Scientist: What surface of the target does the binder cover?

Colleague: A mostly helical face of a bacterial AraC effector-binding domain-containing protein, with an adjoining loop. It mixes exposed hydrophobic side chains with acidic patches, and the binder lays its second helix across it.

Scientist: These are the sequences.

Target: MMRVEEIEEKTIYGITTRTKNTDEMNLATAKIGLIWQKFDETVDVDYKGRERVYGVYYNYESDANGEFDVLAGYETSNEKLESVKIEKGKYLVFNKTYKENNDDTRVQAIIETWGKIWEYFSNENSQYKRAYKTDFEYYKNSNEIEIYISIQ

Starting binder: MREAFKEILRMAKEKKESGEKKLSLSIAYMIFDYVKGYYVLVKRKRIKNLDEAMKSTLEAISSMAKEVFEGRGVDIDEIIERIEKVLSQ

The two are predicted to dock like this:
């Protein structure tokens, strides 16, 4: 369920915004859903051609409690979109599989996986510590997601 | 959302039984993740908003989580009582 991987630099193209956790807890100020909506309107992702979508968290002001940038995107170069580079380095990878391929089930899987991430890193004795470089959600296939957390 | 409330309640009761009196940071992050995920779906127009009782409860527990993020204490009983009330309706 949890593993360490070495990741090469990778460019993701998408819609980006800057936000913080407290803004995302208020429907009036929440921005993450808006960039995903805009991405949906801008791009028709070719899943059969093996394109995949990513949610990338980057430019952290400090830690998870500060401001950060978030990009909703995919790996295909697109002149209509901004870009971010997933940084080369070590990542702690958390995965989740699910039976039904629908948005509600996929979001639930993402939520549960972030919950495990927070639980793991809230332990001061955890083997790994967050680096807050780039962290990303990878929508691997119709039944599996992975979340990559940059570690020191 | 009802399933999310049940999970938050379960975790809160476990923490209380272990002796915790204040809402933990880990539960505050769990609330954050559920609220964020729900608002992502609403803003993407993939689901409709909650009914008023559920919406009011979501807003109340979000406010409690915000207090914890800001370093203030929240009595763990406040979240347990609030969620039990809406789930009993």
């Amino acid at each position: 369920m949890m593993r360490v991987e070495e990741i090469e630099e990778k460019t993701i193209y998408g819609i980006t915004t800057r936000t913080k956790n407290t803004d995302e807890m208020n429907l009036a100020t929440a921005k993450i859903g808006l960039i995903w909506q805009k991405f949906d309107e801008t791009v028709d992702v070719d899943y059969k051609g093996r394109e995949r979508v990513y949610g990338v968290y980057y430019n952290y002001e400090s830690d998870a409690n500060g401001e950060f940038d978030v990009l909703a995107g995919y790996e295909t170069s697109n002149e209509k979109l901004e870009s971010v580079k997933i940084e080369k380095g070590k990542y702690l990878v958390f995965n989740k599989t699910y039976k039904e391929n629908n948005d509600d089930t996929r979001v639930q899987a993402i939520i549960e996986t972030w919950g495990k991430i927070w639980e793991y890193f809230s332990n001061e004795n955890s083997q790994y510590k967050r680096a807050y470089k780039t962290d990303f959600e990878y929508y691997k296939n119709s039944n599996e997601i992975e979340i990559y957390i940059s570690i020191q | 959302m009802r399933e999310a409330f049940k999970e938050i309640l379960r975790m809160a009761k476990e923490k209380k039984e272990s002796g915790e009196k204040k809402l933990s940071l880990s539960i505050a992050y769990m609330i954050f993740d559920y609220v964020k995920g729900y608002y992502v779906l609403v803003k993407r127009k993939r689901i409709k908003n909650l009914d008023e009782a559920m919406k009011s409860t979501l807003e109340a527990i979000s406010s409690m989580a915000k207090e914890v993020f800001e370093g203030r204490g929240v009595d763990i009983d406040e979240i347990i009582e609030r969620i039990e009330k809406v789930l009993s309706q």

Colleague: All the structures and binding changes here are computed predictions, not measurements.

Scientist: The first step puts F32H and A65Q into the binder. What happens?

Colleague: It is predicted to bind worse, with no reliable placement on the target. Binder Phe32 originally rests against target Asn21, Glu24 and Met25, while position 65 only grazes Met25. More polar side chains may suit that methionine poorly, but neither substitution is isolated.

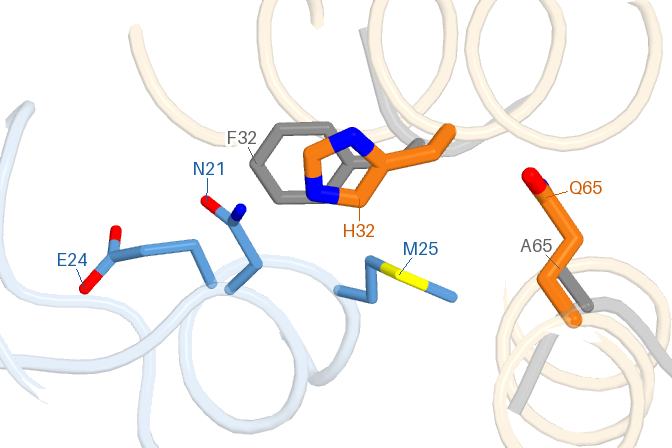
F32H and A65Q beside target Asn21, Glu24 and Met25, with old side chains gray, new ones orange and target residues blue. Only one of the repeated predictions is pictured each time, with dashes for its possible hydrogen bonds; the description keeps to bonds found in a majority of the models.

Scientist: What about D33F, Y39S and K45N?

Colleague: Expect a weaker binder, again with an uncertain pose. Binder Asp33 hydrogen-bonds to target Trp118, which phenylalanine cannot do, and serine lacks the ring that binder Tyr39 spreads over target Met25, Asn26, Leu27 and Ala30. Either loss could matter. We keep the starting design.

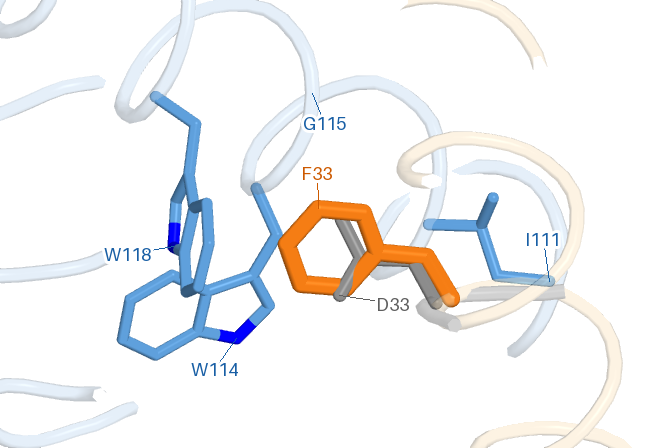
D33F with target Ile111, Trp114, Gly115 and Trp118.

Scientist: And R44Q with F69S?

Colleague: That pair is predicted to bind worse, and its position is unresolved. Binder Arg44 lies against target Trp36 and Gln37 and forms a salt bridge with Asp40, while binder Phe69 covers target Met25. Giving up both a charge and a hydrophobic ring is the likely cost.

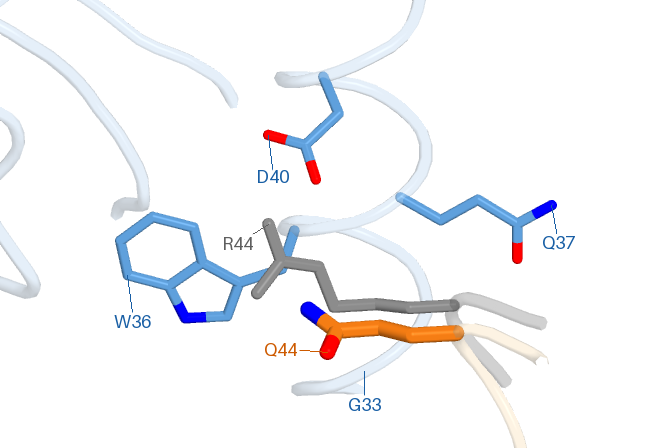
R44Q with target Gly33, Trp36, Gln37 and Asp40.

Scientist: Next come Y39H and K66F.

Colleague: Predicted binding is about the same, so neither is kept. Binder His39 retains contact with target Met25, Asn26 and Leu27 and adds a hydrogen bond to the Glu24 backbone. Binder Phe66 settles on Met25 as Phe69 leaves it, perhaps just trading one contact for another.

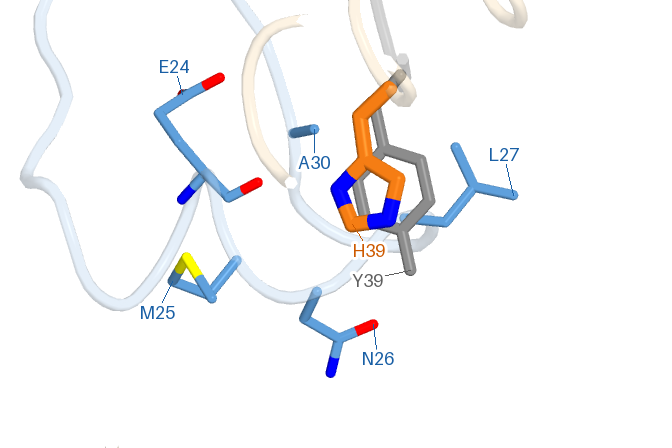
Y39H with target Glu24, Met25, Asn26, Leu27 and Ala30.

Scientist: How do K43H and K66A fare?

Colleague: The design is predicted to bind better and becomes the running best. Binder Lys43 hydrogen-bonds to the backbone of target Leu27 and Ala30. Histidine instead nestles against Leu27, Ala30, Gly33 and Leu34, and its own backbone bonds to target Gln37. A compact ring may fit this largely nonpolar patch well, though Ala66, at the binder's fringe, could contribute. Binder Lys36 also gains a hydrogen bond to target Tyr57.

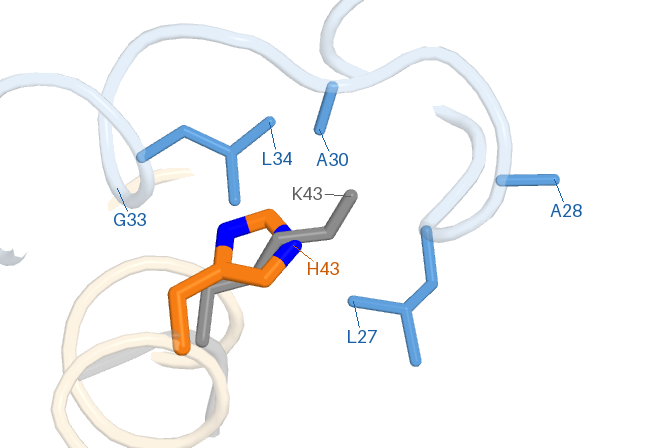
K43H with target Leu27, Ala28, Ala30, Gly33 and Leu34.

Scientist: From there, what do Y29N, R46Y and F69Y do?

Colleague: They give what is expected to be a weaker binder. Binder Asn29 still meets target Trp118 but loses Ala64 and Asn65. Binder Tyr46 replaces salt bridges to target Asp40 and Asp103 with a hydrogen bond to Asp103. Binder Tyr69 keeps target Met25 but lets go of Asn21, Thr22 and Asn65. The cost may be shared.

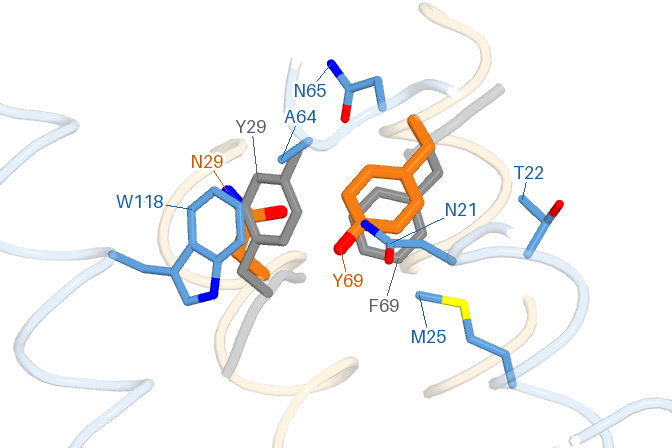
F69Y and Y29N with target Asn21, Thr22, Met25, Ala64, Asn65 and Trp118.

Scientist: And the step with S26D and D33E?

Colleague: It is predicted to bind far better, and both carry forward. Like the aspartate, binder Glu33 leans on target Trp114 and hydrogen-bonds to Trp118. Binder Asp26 makes no lasting target contact, while Met30 now meets target Gly115. Glutamate's extra carbon may allow a more comfortable fit, but the contacts don't explain a gain this large.

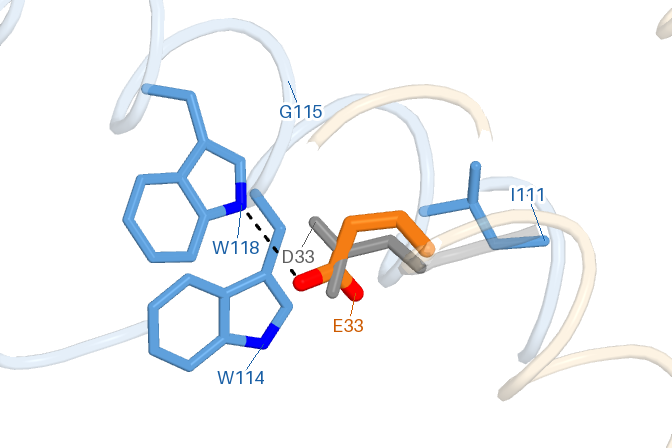
D33E with target Ile111, Trp114, Gly115 and Trp118.

Scientist: Suppose D26S and H43K restore two original residues.

Colleague: That version is predicted to bind worse. Binder Ser26 touches target Glu119. Binder Lys43 covers the same patch as histidine and bonds to the Leu27 backbone, but loses hydrogen bonds with target Leu34 and Gln37. At least one of binder Asp26 and His43 apparently helps, and both stay.

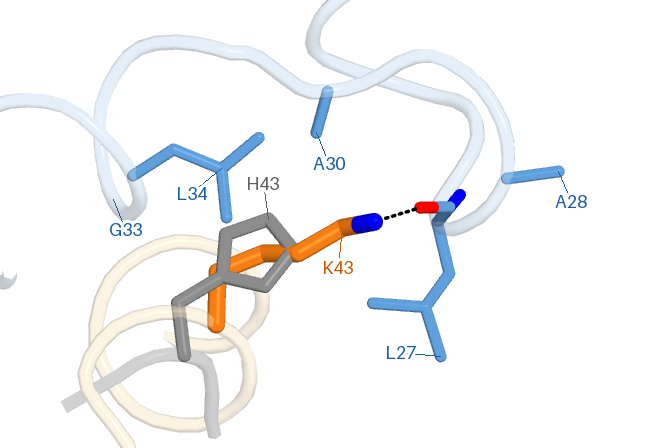
H43K with target Leu27, Ala28, Ala30, Gly33 and Leu34.

Scientist: What follows from K36E and E70M?

Colleague: A far weaker binder is expected. Binder Glu36 stays against target Ile32 but loses lysine's hydrogen bond to Tyr57, and binder position 70 loses target Thr22. With target Glu24 and Glu137 near position 36, charge repulsion is a plausible cause.

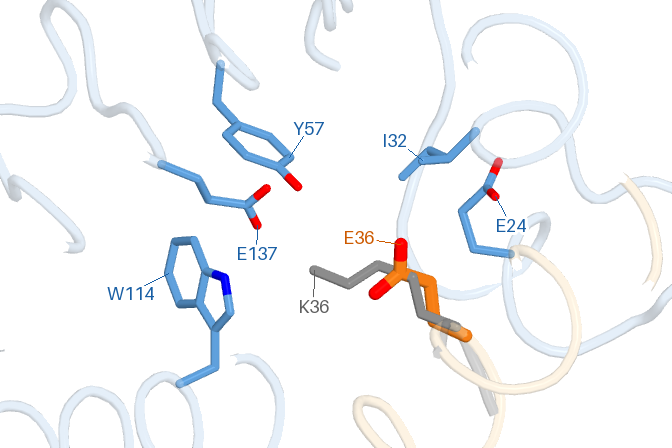
K36E with target Glu24, Ile32, Tyr57, Trp114 and Glu137.

Scientist: How about I31F and A65V?

Colleague: They leave predicted binding essentially unchanged and are set aside. Binder Val65 gains contact with target Met25, while Phe31 has no consistent target partner. The bond from binder Lys36 to target Tyr57 disappears here too, so that bond alone probably doesn't explain the previous step.

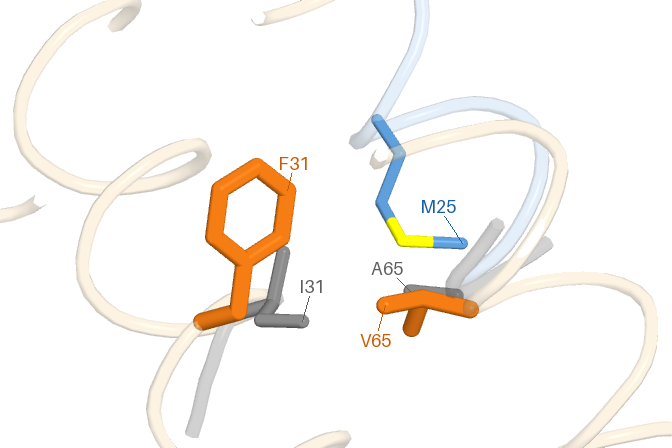
A65V and I31F with target Met25.

Scientist: Then Y34L and R46E?

Colleague: Together they are predicted to bind worse. Binder Leu34 touches target Ile111 as tyrosine does. Binder Glu46 finds a salt bridge with target Arg106, but puts negative charge beside Asp40 and Asp103, arginine's former partners. That repulsion probably outweighs the new pairing.

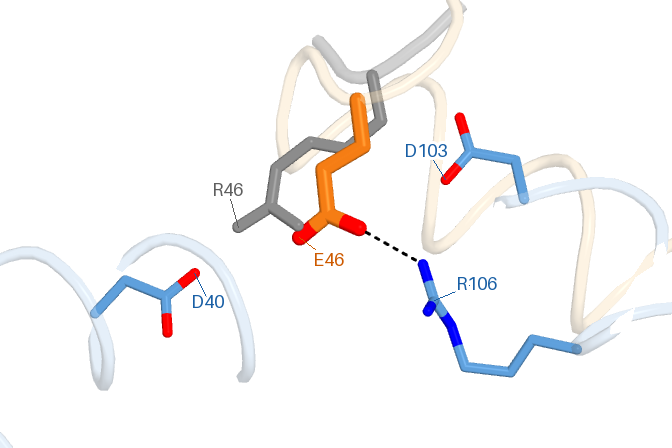
R46E with target Asp40, Asp103 and Arg106.

Scientist: What do you make of K36R with F69S?

Colleague: The prediction is a far weaker binder. Binder Arg36 keeps the positive charge and the contact with target Ile32, though not the Tyr57 bond. Binder Ser69 abandons target Asn21, Thr22 and Met25 and scarcely reaches Asn65. Losing the ring could explain much of this, so we can't conclude that arginine is unsuitable.

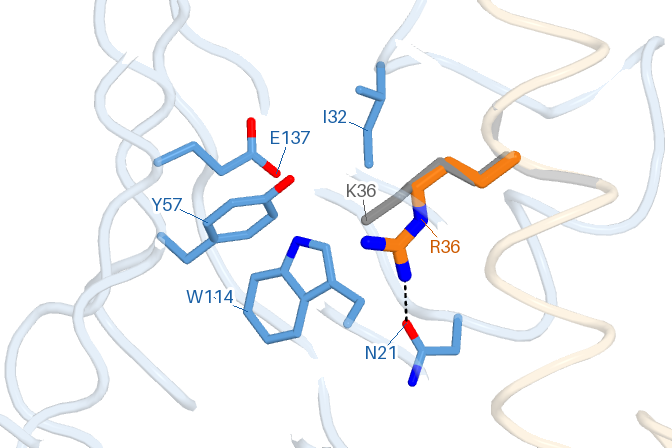
K36R with target Asn21, Ile32, Tyr57, Trp114 and Glu137.

Scientist: And Y29L plus G37V?

Colleague: This design is predicted to bind worse. Binder Leu29 keeps target Trp118 but loses Ala64. Binder Val37 presses on target Val107 and Ile111, which glycine only brushes, yet several contacts along the same binder helix vanish. The added bulk may nudge that helix out of place.

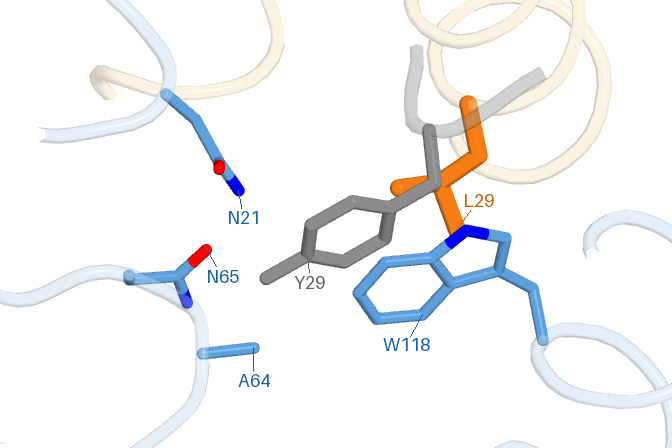
Y29L with target Asn21, Ala64, Asn65 and Trp118.

Scientist: What happens with E33D, H43F and R46K?

Colleague: They are predicted to bind far worse. Binder Asp33 keeps both target tryptophans, but Met30 loses target Gly115, reversing its earlier gain. Binder Phe43 loses target Ala30 and cannot make histidine's hydrogen bond to the Leu34 backbone. Binder Lys46 pairs with target Asp103 but not Asp40. Shape and reach seem to matter even among similar side chains.

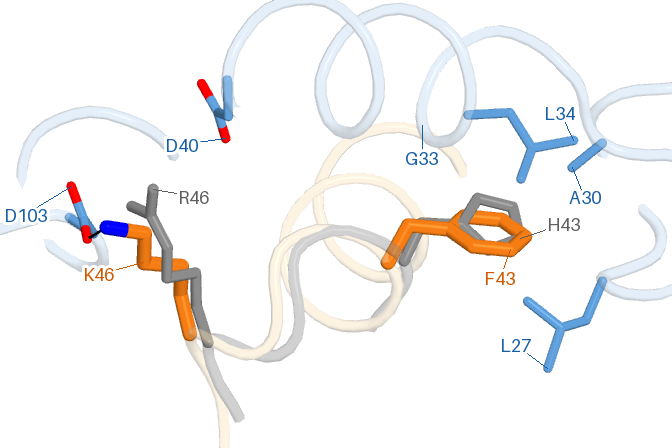
H43F and R46K with target Leu27, Ala30, Gly33, Leu34, Asp40 and Asp103.

Scientist: How does the binder take V35N and Y39K?

Colleague: It is expected to be a far weaker binder. Binder Asn35 still touches target Met25 and adds a bond to its backbone, and binder Lys39 lies along target Met25, Asn26 and Leu27. Contact persists, but burying an amide and a charge against methionine and leucine may cost more in shed water than it returns.

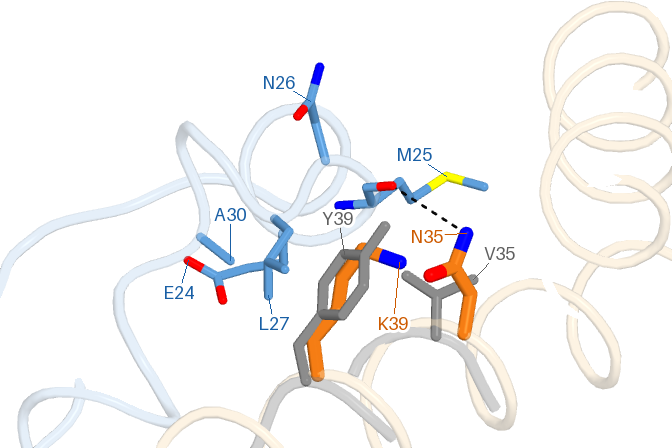
Y39K and V35N with target Glu24, Met25, Asn26, Leu27 and Ala30.

Scientist: What about Y29Q, V35F and K36W?

Colleague: Those are predicted to bind far worse, with no trustworthy pose to inspect. In the running best, binder Tyr29 meets target Trp118 and Ala64, Val35 meets target Met25, and Lys36 meets target Ile32 and Tyr57. Two bulky neighbors might crowd the interface, and a ring and a positive charge are lost too.

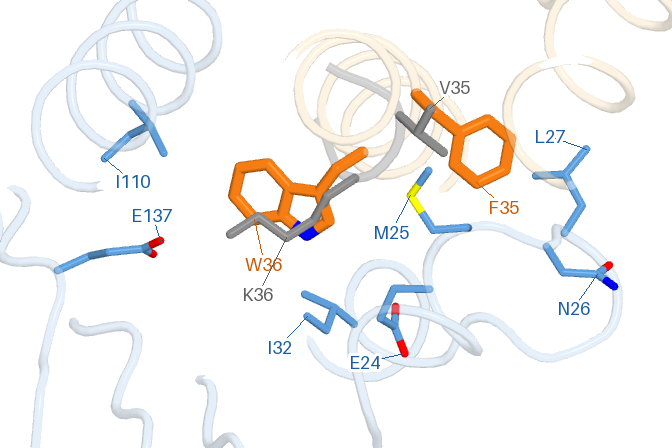
K36W and V35F with target Glu24, Met25, Asn26, Leu27, Ile32, Ile110 and Glu137.

Scientist: And E3R, Y39F and S62G?

Colleague: The combination is predicted to bind far better and becomes the running best. Binder Glu3 has no stable target contact, whereas Arg3 reaches from the first helix to target Gln108 and forms a salt bridge with Glu112. Binder Phe39 adds target Met25 to Asn26 and Leu27, while Gly62 withdraws from Met25, possibly making room. Binder Tyr34 and Lys36 gain hydrogen bonds to target Gln108 and Asn21, respectively. No single substitution can claim the credit.

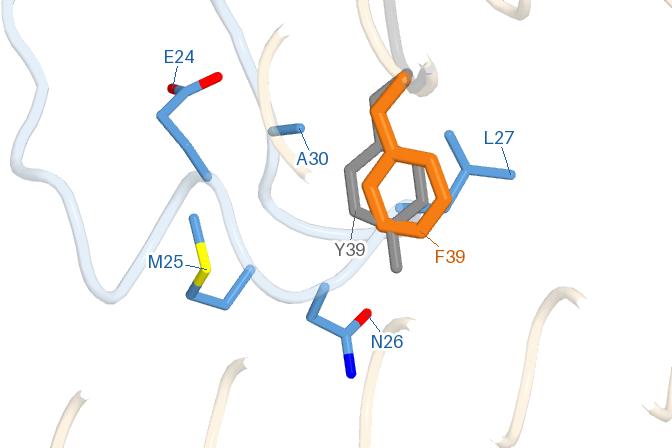
Y39F with target Glu24, Met25, Asn26, Leu27 and Ala30.

Scientist: What do Y29F and V40I change?

Colleague: Predicted binding stays about level, so the running best stands. Binder Phe29 still rests on target Trp118, and Ile40 on target Ile32 and Gly33. The tyrosine hydroxyl seems dispensable, and the extra carbon at 40 finds no new partner.

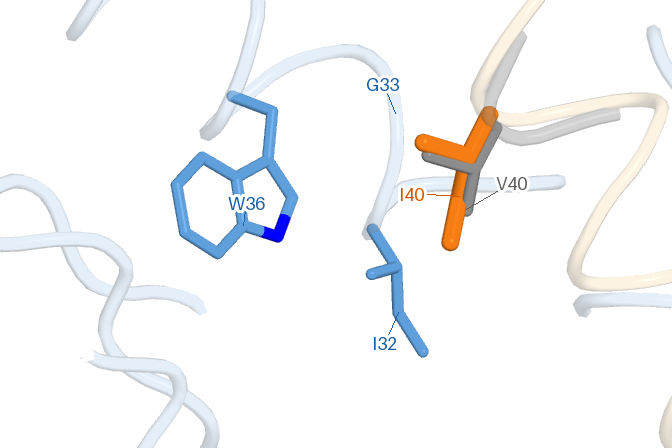
V40I with target Ile32, Gly33 and Trp36.

Scientist: Which design is best overall?

Colleague: The one carrying E3R, S26D, D33E, Y39F, K43H, S62G and K66A. It has a confidently modelled interface and is predicted to bind far better than the start.

Final binder: MRRAFKEILRMAKEKKESGEKKLSLDIAYMIFEYVKGYFVLVHRKRIKNLDEAMKSTLEAIGSMAAEVFEGRGVDIDEIIERIEKVLSQ

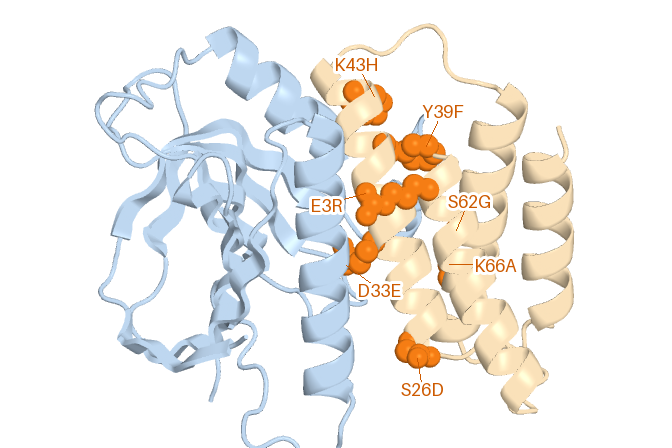
The whole final complex, with the target pale blue, the binder pale orange and side chains that differ from the start as orange spheres.

Scientist: So what does this target want from a binder?

Colleague: The predictions favor a helix with hydrophobic contacts in the middle and charges matched to the target's acids, though every step combines substitutions. Around target Met25 and Leu27, that means binder Phe32, Val35 and a ring at 39, with Phe69 nearby and histidine at 43. Target Ile32 takes valine or isoleucine at binder position 40. Target Trp114 and Trp118 suit binder Glu33, favored alongside Asp26, with an aromatic residue at 29 against Trp118.

Positive charge is favored at binder Lys36, near target Glu24, and at Arg3, facing target Glu112. In the final model, binder Arg44, Lys45 and Arg46 also pair with target Asp40, Asp103 and Glu41, respectively. The predictions argue against acids at binder positions 36 and 46, serine at 39 or 69, asparagine at 35 combined with lysine at 39, and added bulk at 35 to 37.